The starting design is a nanobody that sits against strands and neighbouring loops of a DUF2299 domain-containing protein from Sulfolobaceae.

Target sequence: MDSDIVDLFKELGMKVEKGKGEGLYFHVTVSPPVGNAPAVSIIRPNANSKYYIVTMLIELDISRVTSEKIKRVLIELAKMNVEAFMNPPDKPNLIQIAKLLYSEGLTKNEVINAVTLVKNAGFLAYNLIYD

Starting nanobody: QVQLQESGGGSVQAGGSLRLSCVASGSNSRFTSLDWYRQAPGKQRELVAGIDSNEETAYGDFVKGRFTISRDNAKNTVYLQMDSLKPEDTAVYYCAAIIMNEGLSANEYWGHGTQVTVSS

Numbering runs sequentially along each chain, without an antibody scheme. All structures and binding outcomes here are computed, and none is measured.

The binder's CDR1 and CDR2 loops meet target N81, E83, K99, L100 and Y102. CDR3 stretches across the strands, from target Y51 to F85 and I43, and framework Y37 rests against target K50. Each mutant is made from, and compared with, the best design so far, called the reference.

## Position 50

Binder G50, in CDR2, only grazes target Y102. How does G50D alter the way the binder recognises the target?

Prediction: Recognition worsens greatly, and the edit is dropped. The modelled pose is too uncertain to give new contacts. There may be no room for a side chain beside the tyrosine.

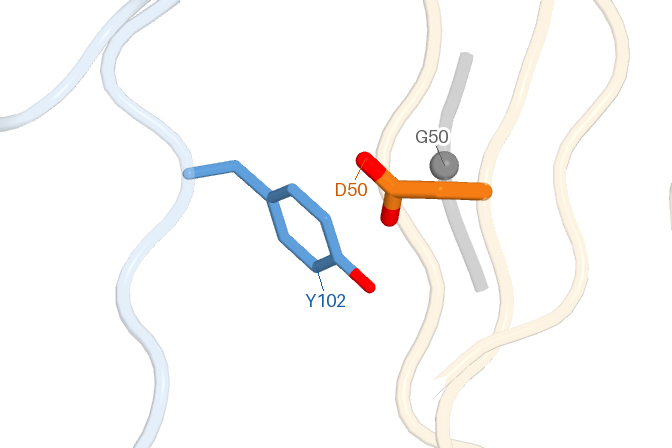
G50D near target Y102, with the old side chain gray, the new one orange and target residues blue. Dashes in these pictures mark polar contacts in a single prediction; the discussion ignores those that don't recur across predictions.

## Position 35

Binder D35, in CDR1, hydrogen-bonds to target Y102. Is D35R harmful or helpful to the complex?

Prediction: Very harmful, so D35 stays. No dependable pose emerges. A long, positive arginine probably cannot replace a short carboxylate as the tyrosine's partner.

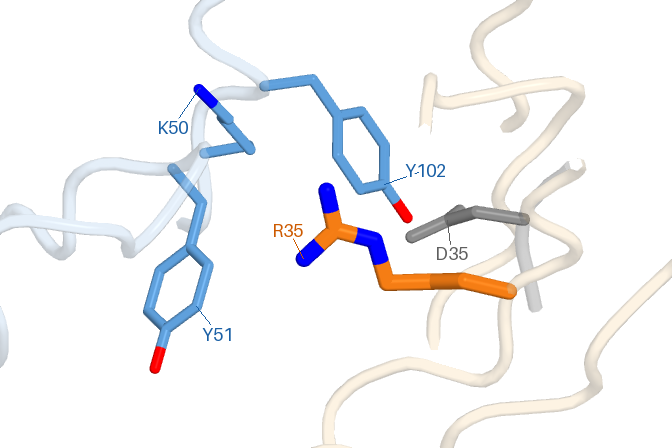
D35R with target K50, Y51 and Y102.

## Position 104

Binder L104, in CDR3, lies against target L24 and I43. Does L104Y damage the interface?

Prediction: No, it likely benefits binding, and this mutant becomes the reference. Y104 keeps those neighbours and reaches target G21, H27, T55 and L57, while binder D52 gains a salt bridge to target K99. The broad ring seems to cover a largely nonpolar patch that leucine only partly fills.

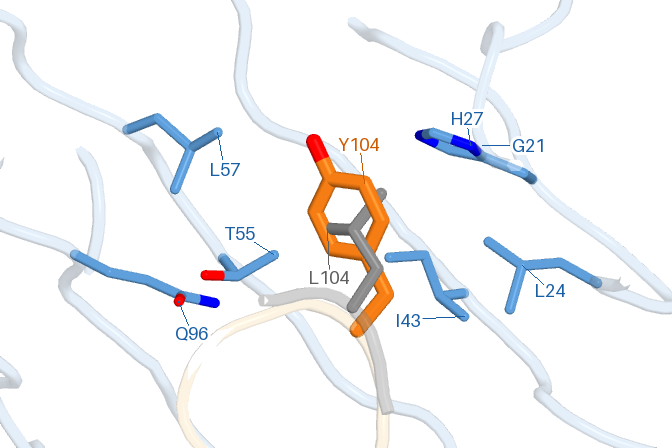
L104Y among target G21, L24, H27, I43, T55 and L57.

## Position 35

In the reference, binder D35 both hydrogen-bonds to and presses against target Y102. True or false: D35M strengthens binding.

Prediction: False; binding gets much weaker, and the edit is discarded. M35 touches the tyrosine without hydrogen-bonding to it. Binder S33 picks up a bond to Y102, but that apparently does not replace what aspartate supplies.

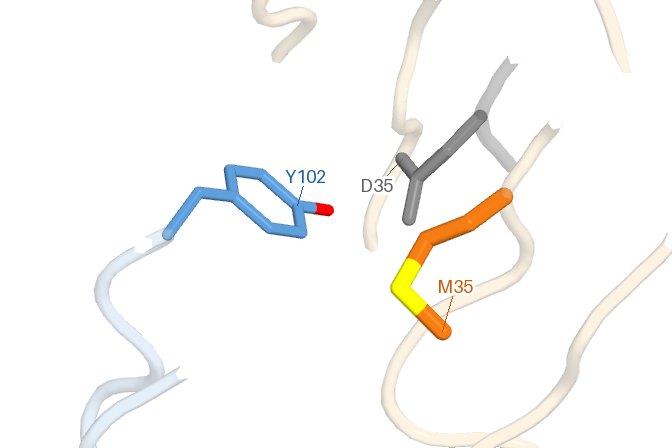
D35M beside target Y102.

## Positions 32 and 103

Binder T32, in CDR1, hydrogen-bonds to target E83 and nestles against E83 and L100. The backbone of binder G103, in CDR3, bonds to target Q96. Quick check on T32N/G103V: gain, loss, or wash?

Prediction: Loss, and neither edit is kept. N32 retains the hydrogen bond but loses the packing, while V103 trades the backbone bond for contact with target L57. Either change could be responsible.

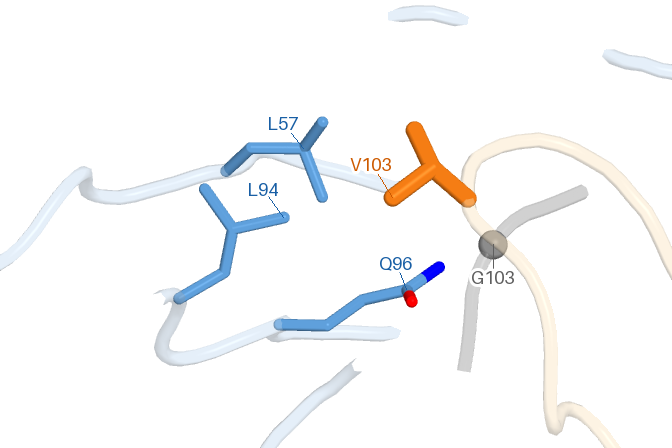
G103V with target L57, L94 and Q96.

## Positions 52 and 56

In CDR2, binder D52 and E56 both form salt bridges with target K99, and E56 also hydrogen-bonds to target N81. How does D52W/E56Q alter recognition?

Prediction: Recognition worsens sharply, and the reference stands. W52 leans on target K99 and Y102 and bonds to the backbone of target L100, but Q56 hardly reaches its partners. Removing both negative charges beside the lysine is a plausible cause, though the edits' shares are unknown.

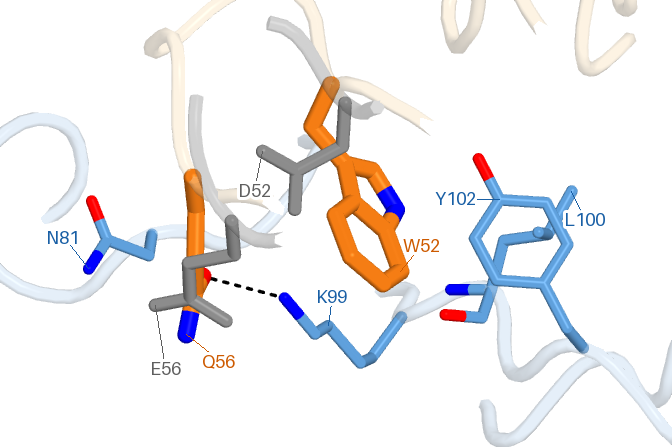
D52W/E56Q with target N81, K99, L100 and Y102.

## Positions 98 and 106

In CDR3, binder I98 contacts target Y51 and L100, and binder A106 also touches Y51. Is I98W/A106Y harmful or helpful?

Prediction: Very harmful, so both edits are dropped. W98 hydrogen-bonds to target Y51 and touches I53 but leaves L100, and Y106 meets target P45 instead of Y51. Together, the large rings may crowd an area suited to smaller side chains.

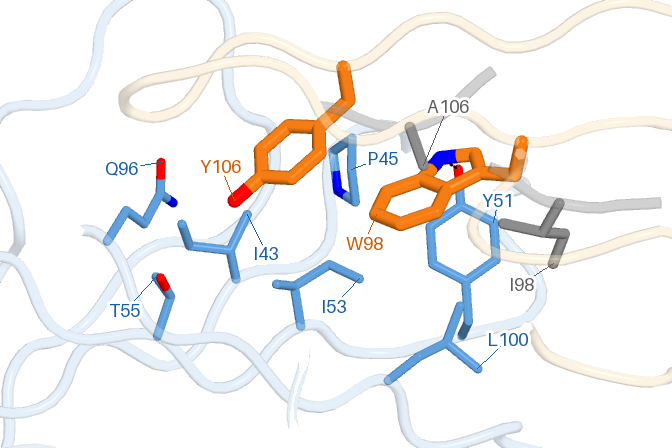
I98W/A106Y with target P45, Y51, I53 and L100.

## Positions 33 and 101

Binder S33, in CDR1, rests on target Y102, and binder N101, in CDR3, brushes target F85 and Q96. Does S33A/N101R damage the interface?

Prediction: No, it likely benefits binding, and both edits enter the reference. A33 only skims target L100 and Y102, and R101 remains peripheral. The backbone of binder D61 gains a hydrogen bond to target E104, while the bridge from binder D52 to target K99 disappears. These contacts do not explain the gain, and neither edit can be credited alone.

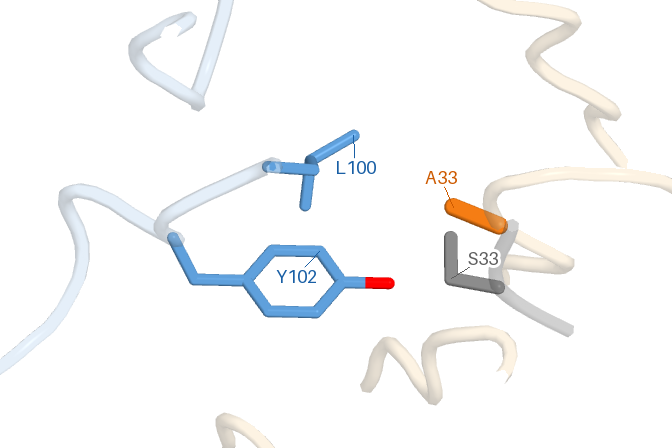
S33A near target L100 and Y102.

## Position 50

Binder G50 still makes only glancing contact with target Y102. True or false: G50N strengthens binding.

Prediction: False; binding gets far weaker, so glycine stays. N50 presses on the tyrosine, but binder T32, Y37 and E56 lose interactions with target E83, K50 and K99 respectively. Since neutral asparagine and charged aspartate both fare badly, lack of space is a likelier reason than charge.

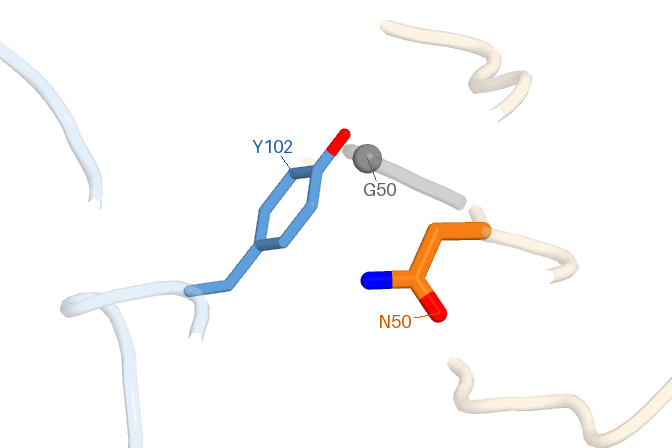
G50N beside target Y102.

## Position 35

Binder D35 remains hydrogen-bonded to target Y102 and tucked against it. D35V: gain, loss, or wash?

Prediction: A large loss, and the edit is set aside. The complex cannot be modelled reliably. Valine is compact, unlike arginine and methionine, so the shared problem is probably the missing carboxylate.

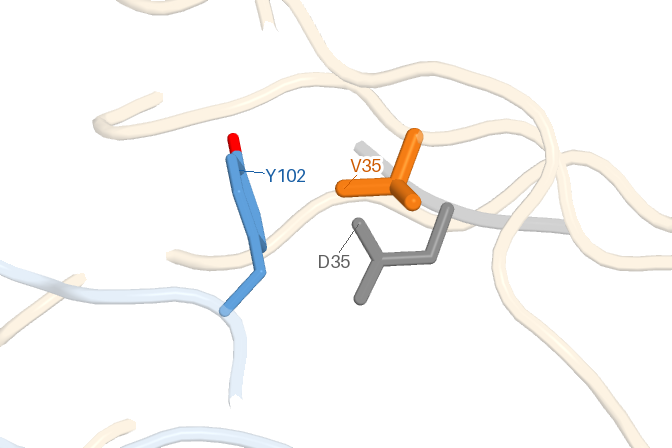
D35V near target Y102.

## Position 104

Binder Y104 spans target G21, L24, H27, I43, T55 and L57. How does the reversion Y104L alter recognition?

Prediction: Recognition worsens, and tyrosine is retained. Leucine holds on to target I43 alone, which supports the idea that this patch rewards the ring's wider coverage.

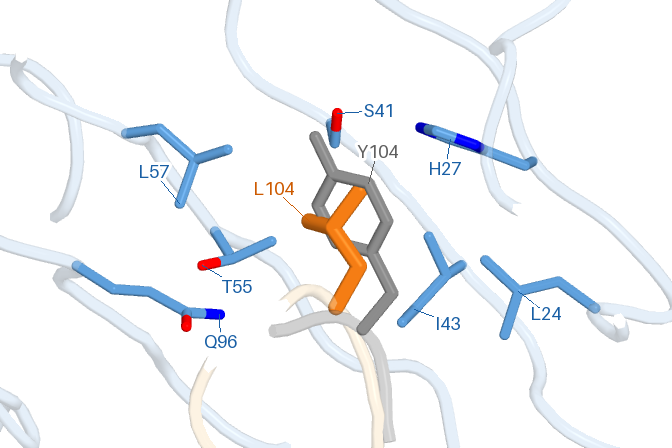
Y104L among target L24, H27, I43, T55 and L57.

## Position 108

Binder E108, in CDR3, lies along target Y51 and hydrogen-bonds to it. Is E108R harmful or helpful?

Prediction: Very harmful, so E108 stays. R108 makes only faint contact with target N48, S49, K50 and Y51. The hydrogen bond is gone, and a positive charge near K50 may add to the cost.

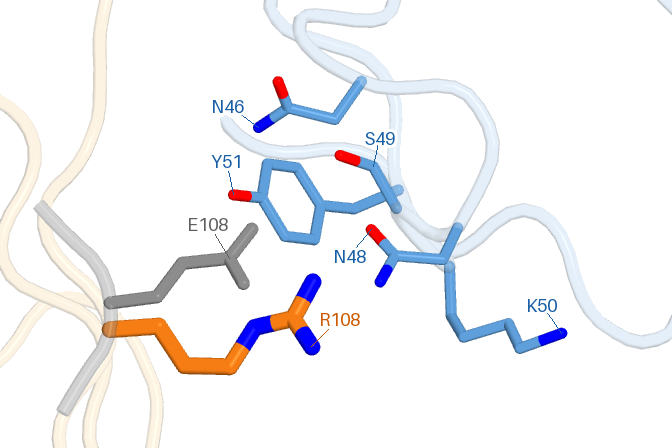
E108R with target N48, S49, K50 and Y51.

## Position 52

Binder D52 now has just marginal contact with target K99 and Y102. Does D52V damage the interface?

Prediction: Yes, binding likely suffers, and the edit is not kept. V52 settles against target Y102, but binder T32 loses its hold on target E83, which bonds to binder S53 instead. Aspartate may matter through its charge near K99 or by positioning the neighbouring loops.

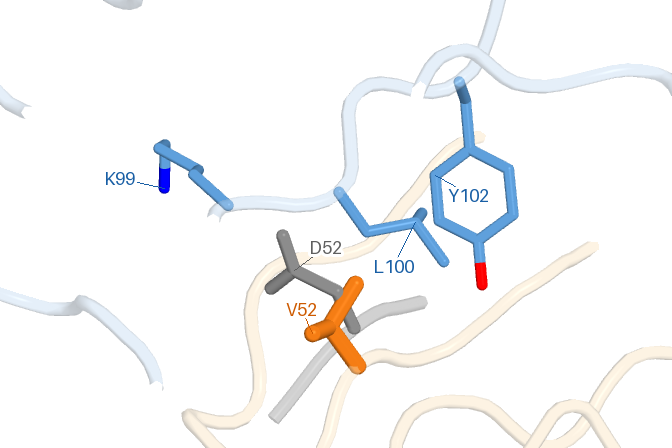
D52V with target K99, L100 and Y102.

## Position 52

Binder D52 remains at the edge of target K99 and Y102. True or false: D52W alone strengthens binding.

Prediction: False; binding gets weaker, and the reference is unchanged. W52 contacts target L100 and Y102 and bonds to that leucine's backbone, yet binder T32 again loses its bond to target E83. The setback is smaller than with D52W/E56Q, hinting that E56 matters too, although the references differ.

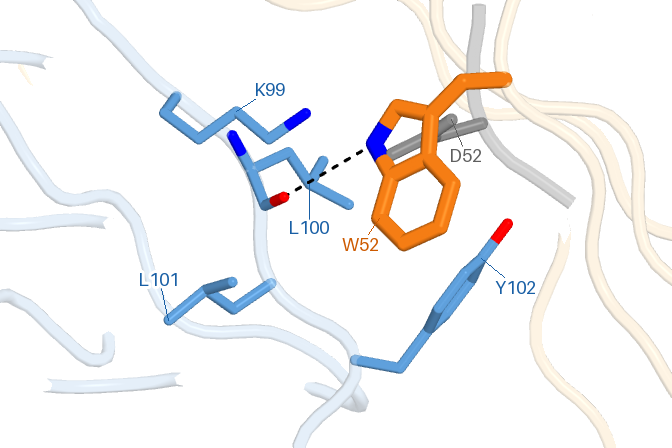
D52W with target K99, L100 and Y102.

## Positions 52 and 102

Binder D52 lightly touches target K99 and Y102. Binder E102, in CDR3, lies against target F85 and N87 and hydrogen-bonds to N87. D52L/E102N: gain, loss, or wash?

Prediction: Loss, and both edits are dropped. L52 contacts target L100 and Y102, while the shorter N102 touches N87 but loses the bond and F85. The result fits the other replacements of D52, so the effect of E102N remains unclear.

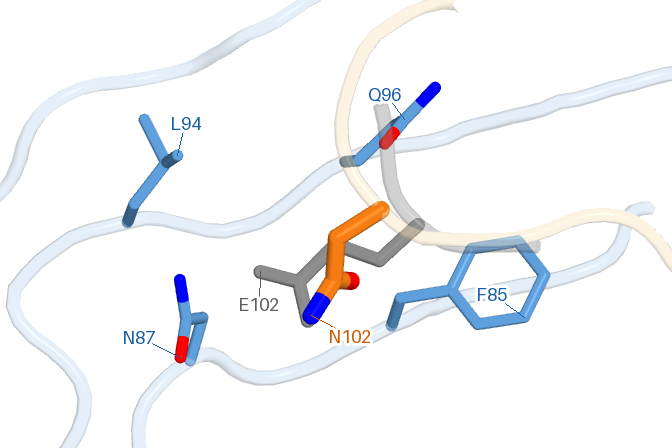
E102N with target F85, N87, L94 and Q96.

## Position 103

Binder G103 bonds through its backbone to target Q96. How does G103L alter recognition?

Prediction: Recognition is about unchanged, and the reference keeps glycine. L103 reaches target L57 but gives up the backbone bond, and binder T32 and E102 lose their bonds to target E83 and N87. The new nonpolar contact may roughly offset those losses.

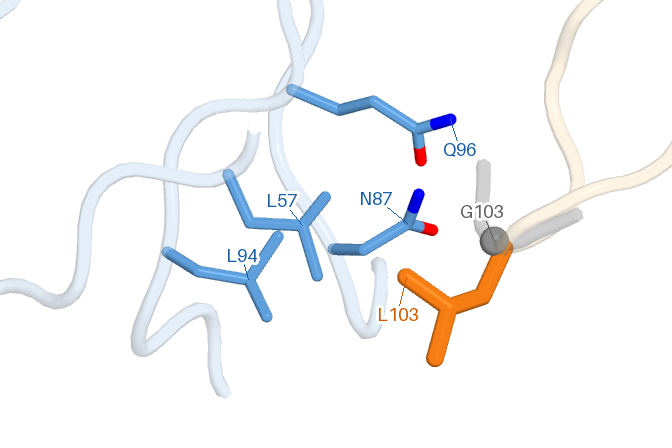
G103L with target L57, N87, L94 and Q96.

## Position 100

Binder M100, in CDR3, sits among target I53, E83, A98, K99 and L100. Is M100L harmful or helpful?

Prediction: Helpful, and this mutant becomes the reference. The leucine keeps the same neighbours. Binder A33 and A106 gain contact with target L100 and Y51 respectively, and binder D52 hydrogen-bonds to target N81. A branched, less flexible side chain may seat the binder more snugly on these strands.

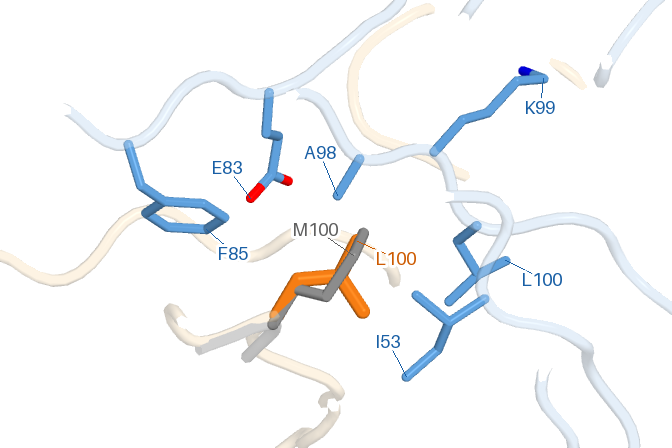
M100L among target I53, E83, F85, A98, K99 and L100.

## Position 103

Binder G103 still makes its backbone bond to target Q96. Does G103Q damage the interface?

Prediction: Yes, binding likely suffers, so glycine stays. Q103 preserves that bond, but neighbouring binder E102 loses its hold on target N87. Glutamine may disturb the loop without the compensating contact that leucine makes with target L57.

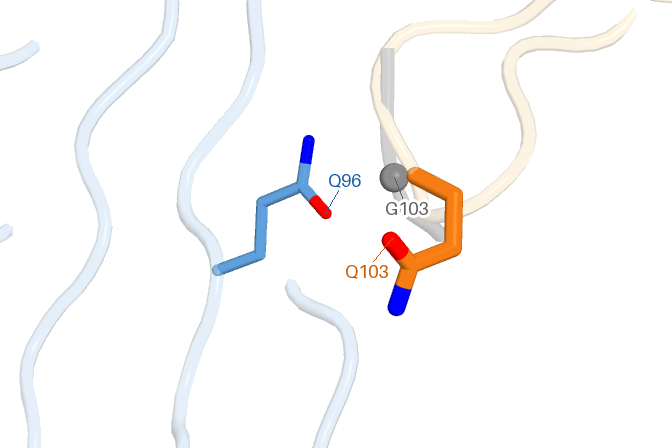
G103Q beside target Q96.

## What this target wants

The best design carries S33A/M100L/N101R/L104Y. It is predicted to bind far better than the start, with a confidently modelled interface.

Final nanobody: QVQLQESGGGSVQAGGSLRLSCVASGSNSRFTALDWYRQAPGKQRELVAGIDSNEETAYGDFVKGRFTISRDNAKNTVYLQMDSLKPEDTAVYYCAAIILREGYSANEYWGHGTQVTVSS

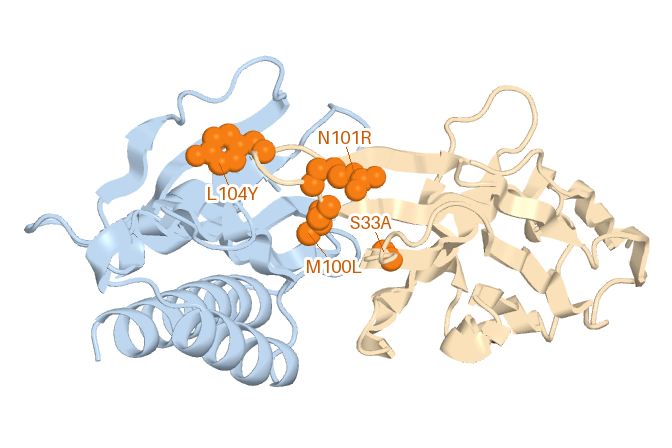
The whole final complex, with the target pale blue, the binder pale orange and side chains that differ from the start as orange spheres.

In CDR3, the predictions favor a broad aromatic side chain at binder 104, covering the patch around target L24, H27 and I43. They prefer leucine to methionine at binder 100, against target I53, A98 and L100. Binder A33 and R101 are favored as a pair, for reasons that remain unclear.

They also favor keeping the binder's acids: D35 for target Y102, E108 for target Y51, and D52, probably with E56, near target N81 and K99. Binder 50 appears to need glycine. At binder 103, glycine serves well and leucine is tolerated. Binder T32, I98, E102 and A106 contribute contacts and are reasonable to keep, though each is changed only alongside another edit.

The predictions argue against adding a side chain at binder 50, putting arginine at 35 or 108, replacing D35 or D52 with nonpolar residues, using glutamine at 103, and placing large rings at both 98 and 106. Extra contact at an edited position is often outweighed when the surrounding hydrogen bonds and salt bridges give way.